The site on this Pseudomonas ArsR family transcriptional regulator posed a problem of mixed chemistry. It was mostly helical, with leucines and alanines lying among polar glutamine and threonine side chains, so a binder had to cover greasy surface without stranding groups that need hydrogen bonds. All structures and binding effects here were predicted rather than measured, and they may be mistaken.

Target sequence: MLPLTALANSDRLRLLYLLSQGERNGSDLESMLGIQQPTLSQHLTVLRREELVKTRREGRQVFNRISTPAALAVIQTLYDQFCAGEAP

Starting nanobody (VHH): QVQLVESGGGSVQAGGSLRLSCAASGVTSSIAVMGWFRQAPGKQREFVAAISRRSGRTYYADSVKGRFTITRDNAKNTMYLQMDSLKPEDTAVYYCNAVTVYGDGTLSQYWGQGTQVTVSS

Here is the predicted structure of the unmutated complex.
């Protein structure tokens, strides 16, 4: 079952879309999305709790990634339809 | 309000093929993604494949890549799963799934009743 409530926030959807394209640390996500702390950390906590995002540590940096292909399918489709501004 | 009806399940020997269909009805214009999940006895339901309704982009679980192919026929609001090179571990109830997006941004999921696939060695 997909945690659809976690996807029903535009900032979380944008965050997930960037993660669908590759792993990102928090610094990169802040700069790419323009989302400031503590809001970014709050979104990541929700996404990690719902198992949409997993983390790995590399030295002192924490990288975030999307954990499932089912989530990728929904995230990329929603972004393409509503956030990217692409015409069909 | 979307209804999903699966068909095409059955029994086959290992190495064989089956094709599942999932017909959608109701407010089908709201469907963004359709896909298949499966559940073997005593196991959790797991993702198999998905297809984006508008773009046709496909997604697969690693365990089925290269053996299963998901396609769609938007005119008939029907999704298909072609399952080739079947193995006993593919035995499960296969469920059709649709994720819908409504004009107010609401997301919903709908499930079919499931169709049994049994692969004998």

Numbering runs sequentially along each chain, with no antibody scheme. At the start, the binder's Val33 in CDR1 rested on target Ala73, Val74 and Thr77. In CDR2, Ser52 hydrogen-bonded to target Thr77, and Arg57 and Tyr59 to Gln76. CDR3 met the target's N-terminal leucines, Leu78 and Phe82, while framework Phe47 covered target Pro69 and Ala70. Each variant was built on the best design so far, called the template.

## Variant 1: CDR1 and CDR2

Predicted affinity following Ala32→Gln, Ser52→Tyr, Arg57→Lys and Tyr59→Ile turned out lower than the template's. Ala32 had only grazed the target, but the other three residues had supplied hydrogen bonds to its Thr77 and Gln76. The variant could not be placed reliably, so its contacts were unknown, and no single swap could be blamed.

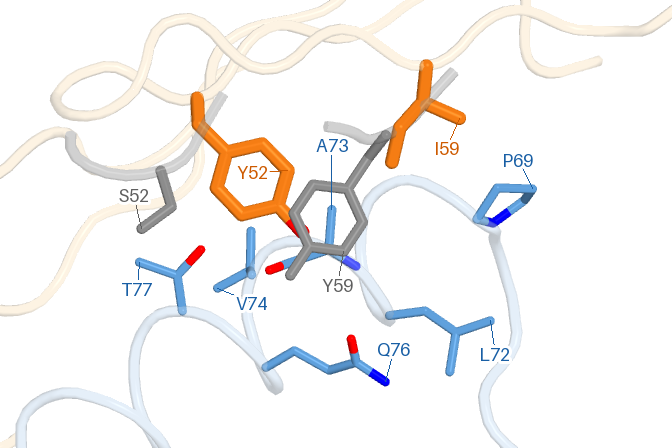
Tyr59→Ile and Ser52→Tyr near target Leu72, Ala73, Gln76 and Thr77, with old side chains gray, new ones orange and target residues blue. Only one of the repeated predictions is pictured each time, with dashes for its possible hydrogen bonds; some don't hold up in repeat predictions, and the text doesn't count them.

## Variant 2: position 59

Tyr59→Pro probably left the binder holding the target less tightly, going by the prediction. The tyrosine had covered target Leu72 and Ala73 as well as bonding to Gln76. No trustworthy complex emerged, but proline lacks both the reach and the hydroxyl, and it may also have disturbed the binder's backbone.

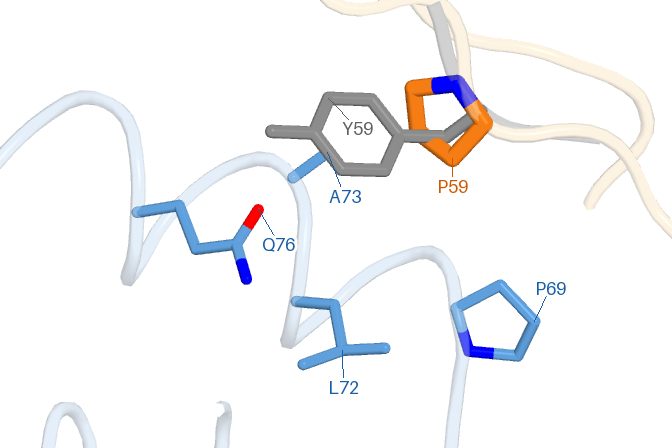
Tyr59→Pro, laid onto the earlier design's pose, beside target Pro69, Leu72, Ala73 and Gln76.

## Variant 3: position 52

The Ser52→Thr variant was predicted to bind less tightly than the template. Threonine retains the kind of hydroxyl that had bonded to target Thr77, yet the binding mode became uncertain. Its extra methyl may have crowded the helix or turned the hydroxyl away.

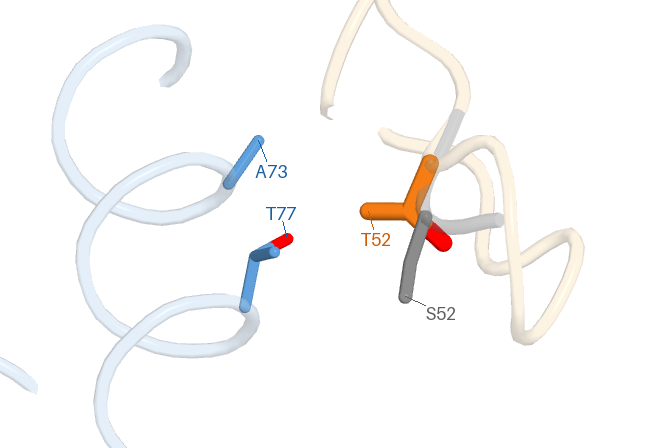
Ser52→Thr beside target Ala73 and Thr77.

## Variant 4: position 50

With Ala50→Val, the binder was expected to grip the target worse. This CDR2 alanine had just brushed target Ala73, and the valine version had no dependable placement. A light contact need not mean spare room, and two more methyls may have been too many.

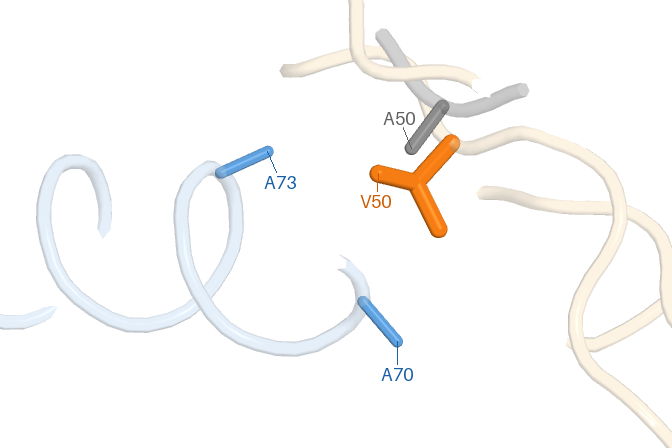
Ala50→Val near target Ala70 and Ala73.

## Variant 5: position 53

Arg53→Trp in CDR2 increased computed affinity relative to the template. Neither side chain touched the target consistently, so the contacts did not explain the gain. An effect on loop shape or the removal of a positive charge was possible. Trp53 was carried forward.

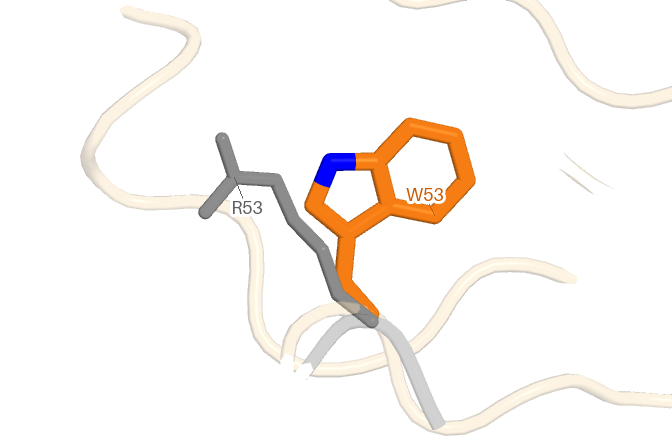
Arg53→Trp, with no target residue close enough to be drawn.

## Variant 6: position 101

Put simply, Val101→Tyr made the binder stick less tightly in the model. The CDR3 valine had leaned on target Phe82, whereas the tyrosine variant found no convincing position. Aromatic rings often pair well, but this one may not have fitted among the neighbors it had in this template.

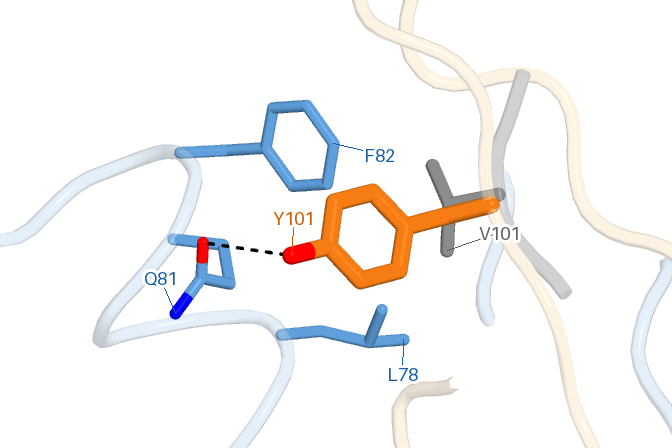
Val101→Tyr near target Leu78, Gln81 and Phe82.

## Variant 7: all three CDRs

Modelled affinity after Ala32→Leu, Arg54→Val, Val101→Tyr and Leu107→Phe came out higher. Ala32 and Arg54 had hardly reached the target, but Leu32 now lay against its Thr77 and Leu78, and Val54 against Thr77 and Gln81. Tyr101 contacted target Leu78 as well as Phe82. Phe107 kept leucine's contacts with target Leu4 and Leu7, and met Leu13 and Val74 in place of Leu78.

Broader nonpolar packing was a plausible cause, though no one swap could take the credit. Tyr101 had been unfavorable alone, so either its new neighbors accommodated it or their gains outweighed its cost. All four swaps entered the template.

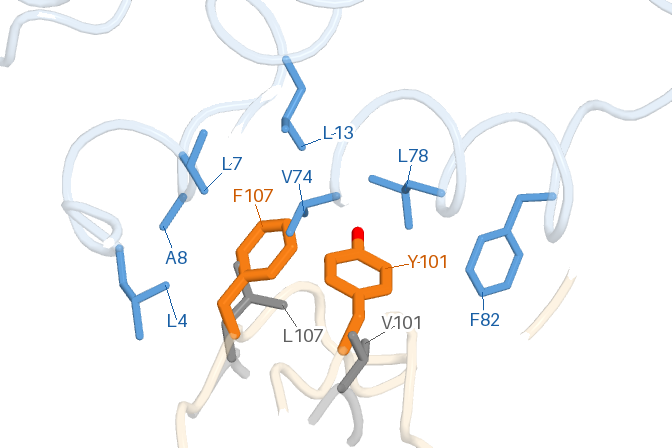
Leu107→Phe and Val101→Tyr among target Leu4, Leu7, Leu13, Val74, Leu78 and Phe82.

## Variant 8: position 35

Gly35→Leu probably left the binder holding on more tightly, according to the model. Glycine, having no side chain, had made no lasting contact from this CDR1 position. Leucine reached target Ala70, presumably filling a gap over that small nonpolar residue. The swap was kept.

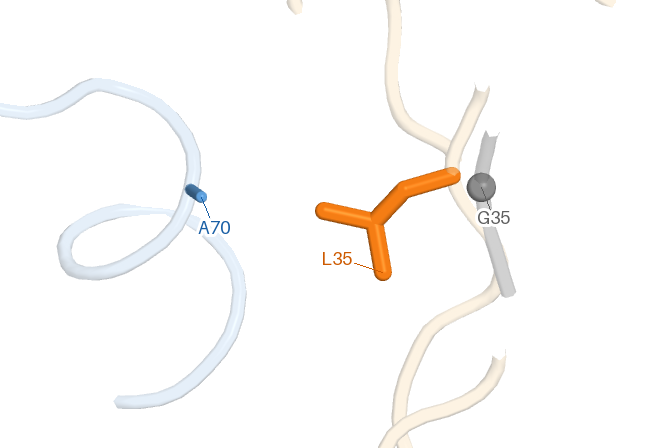
Gly35→Leu beside target Ala70.

## Variant 9: position 107

The Phe107→Asp variant bound less tightly than the template in the prediction. The ring had nestled against target Leu4, Leu7 and Leu78, and aspartate retained only Leu4. Besides covering less surface, a carboxylate would likely pay for shedding water among leucines that offer it no polar partner.

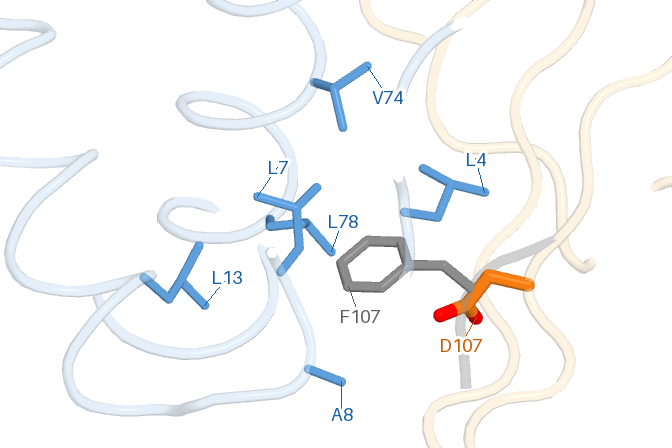
Phe107→Asp among target Leu4, Leu7, Leu13 and Leu78.

## Variant 10: position 33

With Val33→Ile, the binder's computed grip was worse. Isoleucine touched the same target residues, Ala73, Val74 and Thr77, but things shifted around it. Binder Leu32 lost target Thr77 and Leu78, and Tyr59 lost Leu72, although framework Phe37 gained Ala70. One extra carbon seemed enough to nudge the neighbors off the helix.

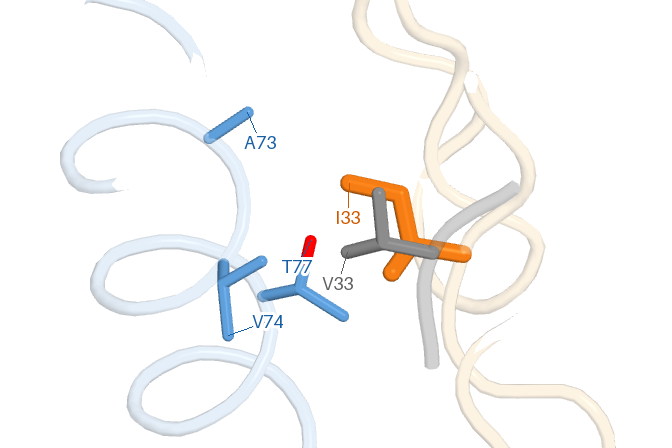
Val33→Ile against target Ala73, Val74 and Thr77.

## Variant 11: position 33

Val33→Glu sharply decreased predicted affinity relative to the template. Valine's seat on target Ala73, Val74 and Thr77 gave way to an unresolved binding mode. Glutamate brings both length and charge, so together with the isoleucine result this suggested a snug, largely nonpolar spot.

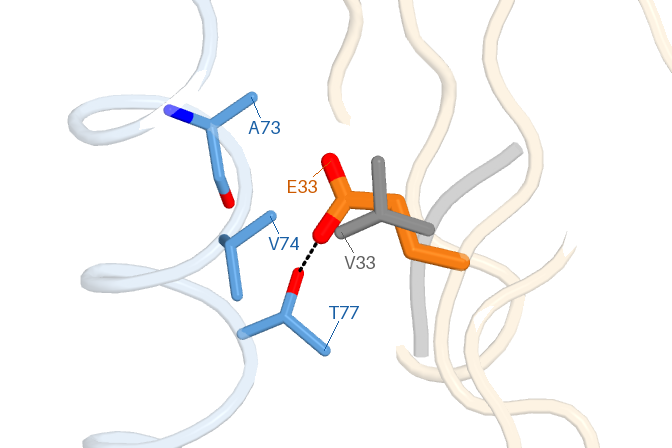
Val33→Glu near target Ala73, Val74 and Thr77.

## Variant 12: position 59

In short, Tyr59→Thr was predicted to make the binder stick less tightly. The contacts with target Leu72, Ala73 and Gln76 disappeared, including the hydrogen bond, and threonine settled against Pro69. A hydroxyl on so short a side chain apparently could not replace one held out on a ring.

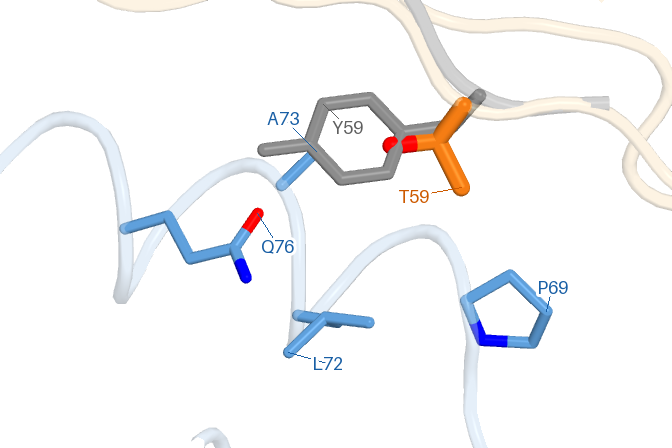
Tyr59→Thr beside target Pro69, Leu72, Ala73 and Gln76.

## Variant 13: position 105

Computed affinity following Gly105→Tyr turned out higher. This CDR3 glycine had had no stable contact, while the tyrosine spread across target Ala8, Ser10, Leu13 and Pro88. Binder Tyr101 picked up Pro88 too. A broad ring with a polar tip plausibly suited this partly polar patch, although a contact with the target's last residue deserves caution because chain ends are often mobile. Tyr105 joined the template.

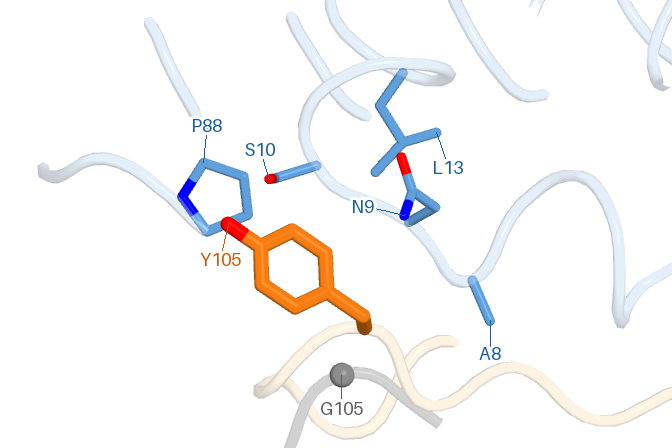
Gly105→Tyr among target Ala8, Asn9, Ser10, Leu13 and Pro88.

## Variant 14: CDR2 and CDR3

Together, Arg57→Val, Val99→Ile, Tyr101→Ala and Phe107→Thr probably left the binder holding far less tightly, as modelled. Val57 gave up the hydrogen bond to target Gln76, and Ile99 moved from target Val74 to Leu2 and Leu4. Ala101 met Phe82 instead of Leu78 and Pro88, and Thr107 merely skimmed two of the four leucines that phenylalanine had covered.

Elsewhere, binder Leu32 and Tyr105 gained contacts, while Phe37 and Ser52 lost some. Removing two rings from the leucine-rich surface was a likely cost, but the four effects could not be separated.

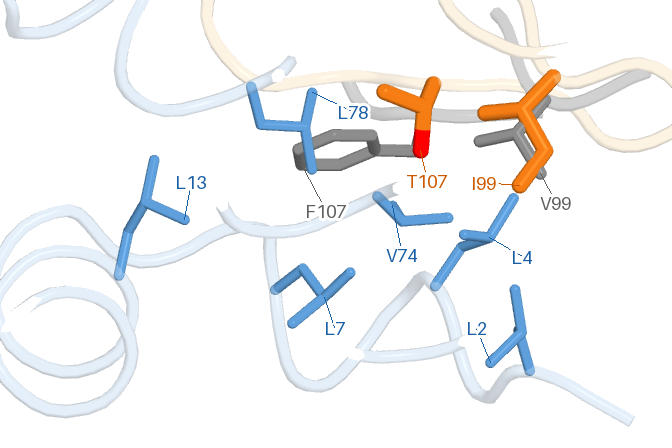
Phe107→Thr and Val99→Ile near target Leu2, Leu4, Leu7, Leu13, Val74 and Leu78.

## Variant 15: position 108

The Ser108→Glu variant was expected to bind about as tightly as the template. Both side chains only glanced off target Leu4. This CDR3 position presumably faced enough water to tolerate a charge, unlike its neighbor at 107. The template kept serine.

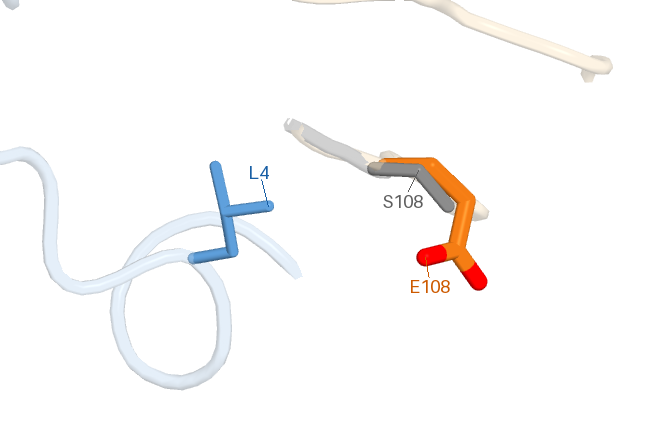
Ser108→Glu beside target Leu4.

## Variant 16: position 59

With Tyr59→Asp, the binder gripped the target worse in the model. Aspartate lost target Leu72 and the bond to Gln76, and scarcely reached Ala73. Binder Phe37 also came away from target Met1. Like the other replacements here, aspartate seemed too short to do both of tyrosine's jobs.

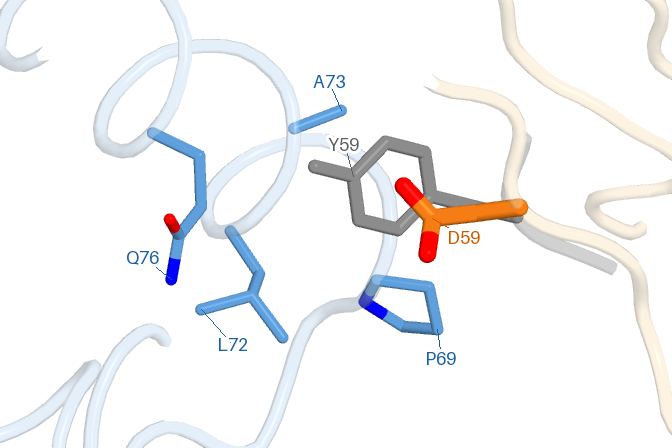
Tyr59→Asp near target Pro69, Leu72, Ala73 and Gln76.

## Variant 17: position 57

Arg57→Asn roughly matched the template in predicted affinity. Arginine's hydrogen bond to target Gln76 was replaced by a faint contact with Asp80. That bond evidently contributed little, perhaps because water could substitute for it. Arg57 stayed in the template.

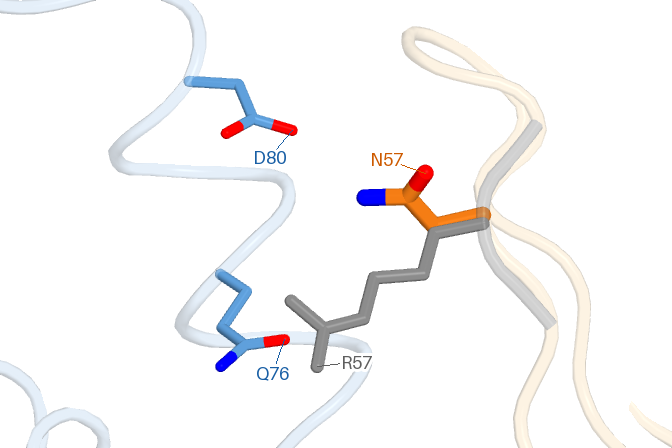
Arg57→Asn near target Gln76 and Asp80.

## Variant 18: CDR2 and CDR3

Put simply, Val54→Arg, Tyr101→Val, Tyr105→Gly and Phe107→Leu made the binder stick far less tightly in the prediction. All four restored starting residues. Arg54 lost target Thr77 and only brushed Gln81, Val101 traded Leu78 and Pro88 for Phe82, Gly105 left its patch bare, and Leu107 dropped Leu7 and Leu13. Binder Phe37 shifted from target Met1 to Ala70, while Gln109 lost its packing on Leu4 and Trp111 lost Met1. The result supported the value of these four residues as a group.

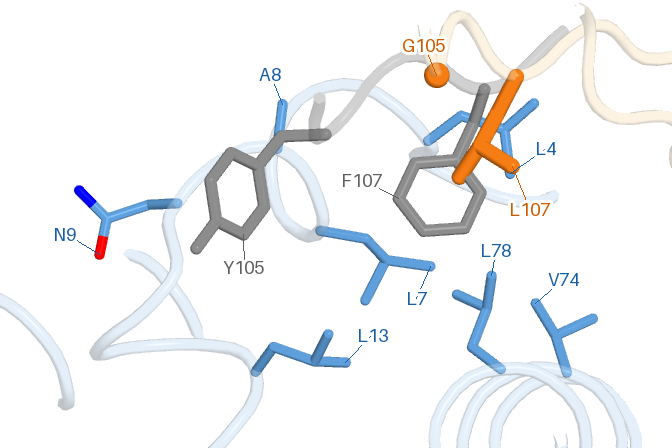
Phe107→Leu and Tyr105→Gly near target Leu4, Leu7, Ala8, Leu13 and Leu78.

## The resulting design

The best design overall was variant 13, carrying Ala32→Leu, Gly35→Leu, Arg53→Trp, Arg54→Val, Val101→Tyr, Gly105→Tyr and Leu107→Phe. It was predicted to bind far better than the starting nanobody, with a confidently modelled interface.

Final sequence: QVQLVESGGGSVQAGGSLRLSCAASGVTSSILVMLWFRQAPGKQREFVAAISWVSGRTYYADSVKGRFTITRDNAKNTMYLQMDSLKPEDTAVYYCNAVTYYGDYTFSQYWGQGTQVTVSS

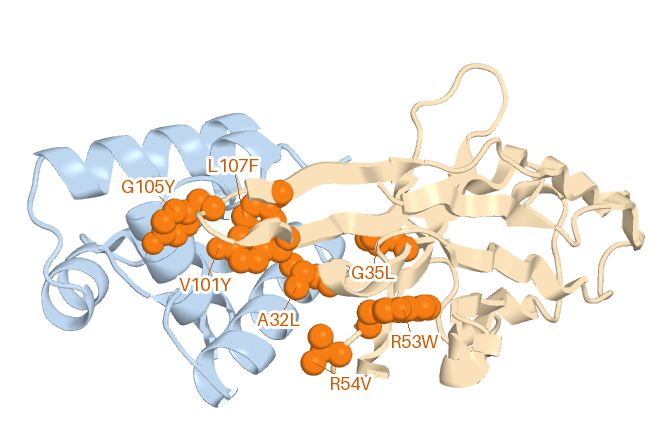
The whole final complex, with the target pale blue, the binder pale orange and side chains that differ from the start as orange spheres.

## What this target wants

The predictions favored large rings in CDR3: Phe107 on target Leu4, Leu7, Leu13 and Leu78, and Tyr105 on the patch around Ala8 and Ser10. Tyr101 appeared in an improved design only alongside other swaps, including the nonpolar Leu32 and Val54 that flanked target Thr77. At the target's N-terminus, binder Gln109 bonded to the Leu2 backbone, and Phe37 and Trp111 covered Met1.

Along the helix from target Pro69 to Gln81, the predictions favored a close match in size. Leucine suited binder position 35, but Val33, Ala50 and Ser52 each did better than a slightly larger relative. Tyr59, with its ring on target Leu72 and Ala73 and its hydrogen bond to Gln76, outdid every replacement tried. Trp53 was favored without a visible contact, and positions 57 and 108 each accepted another polar residue. The things to avoid, on these predictions, were extra bulk at 33, 50 and 52, short side chains at 59, stripping the rings from CDR3, and negative charge at the nonpolar contacts of 33 and 107.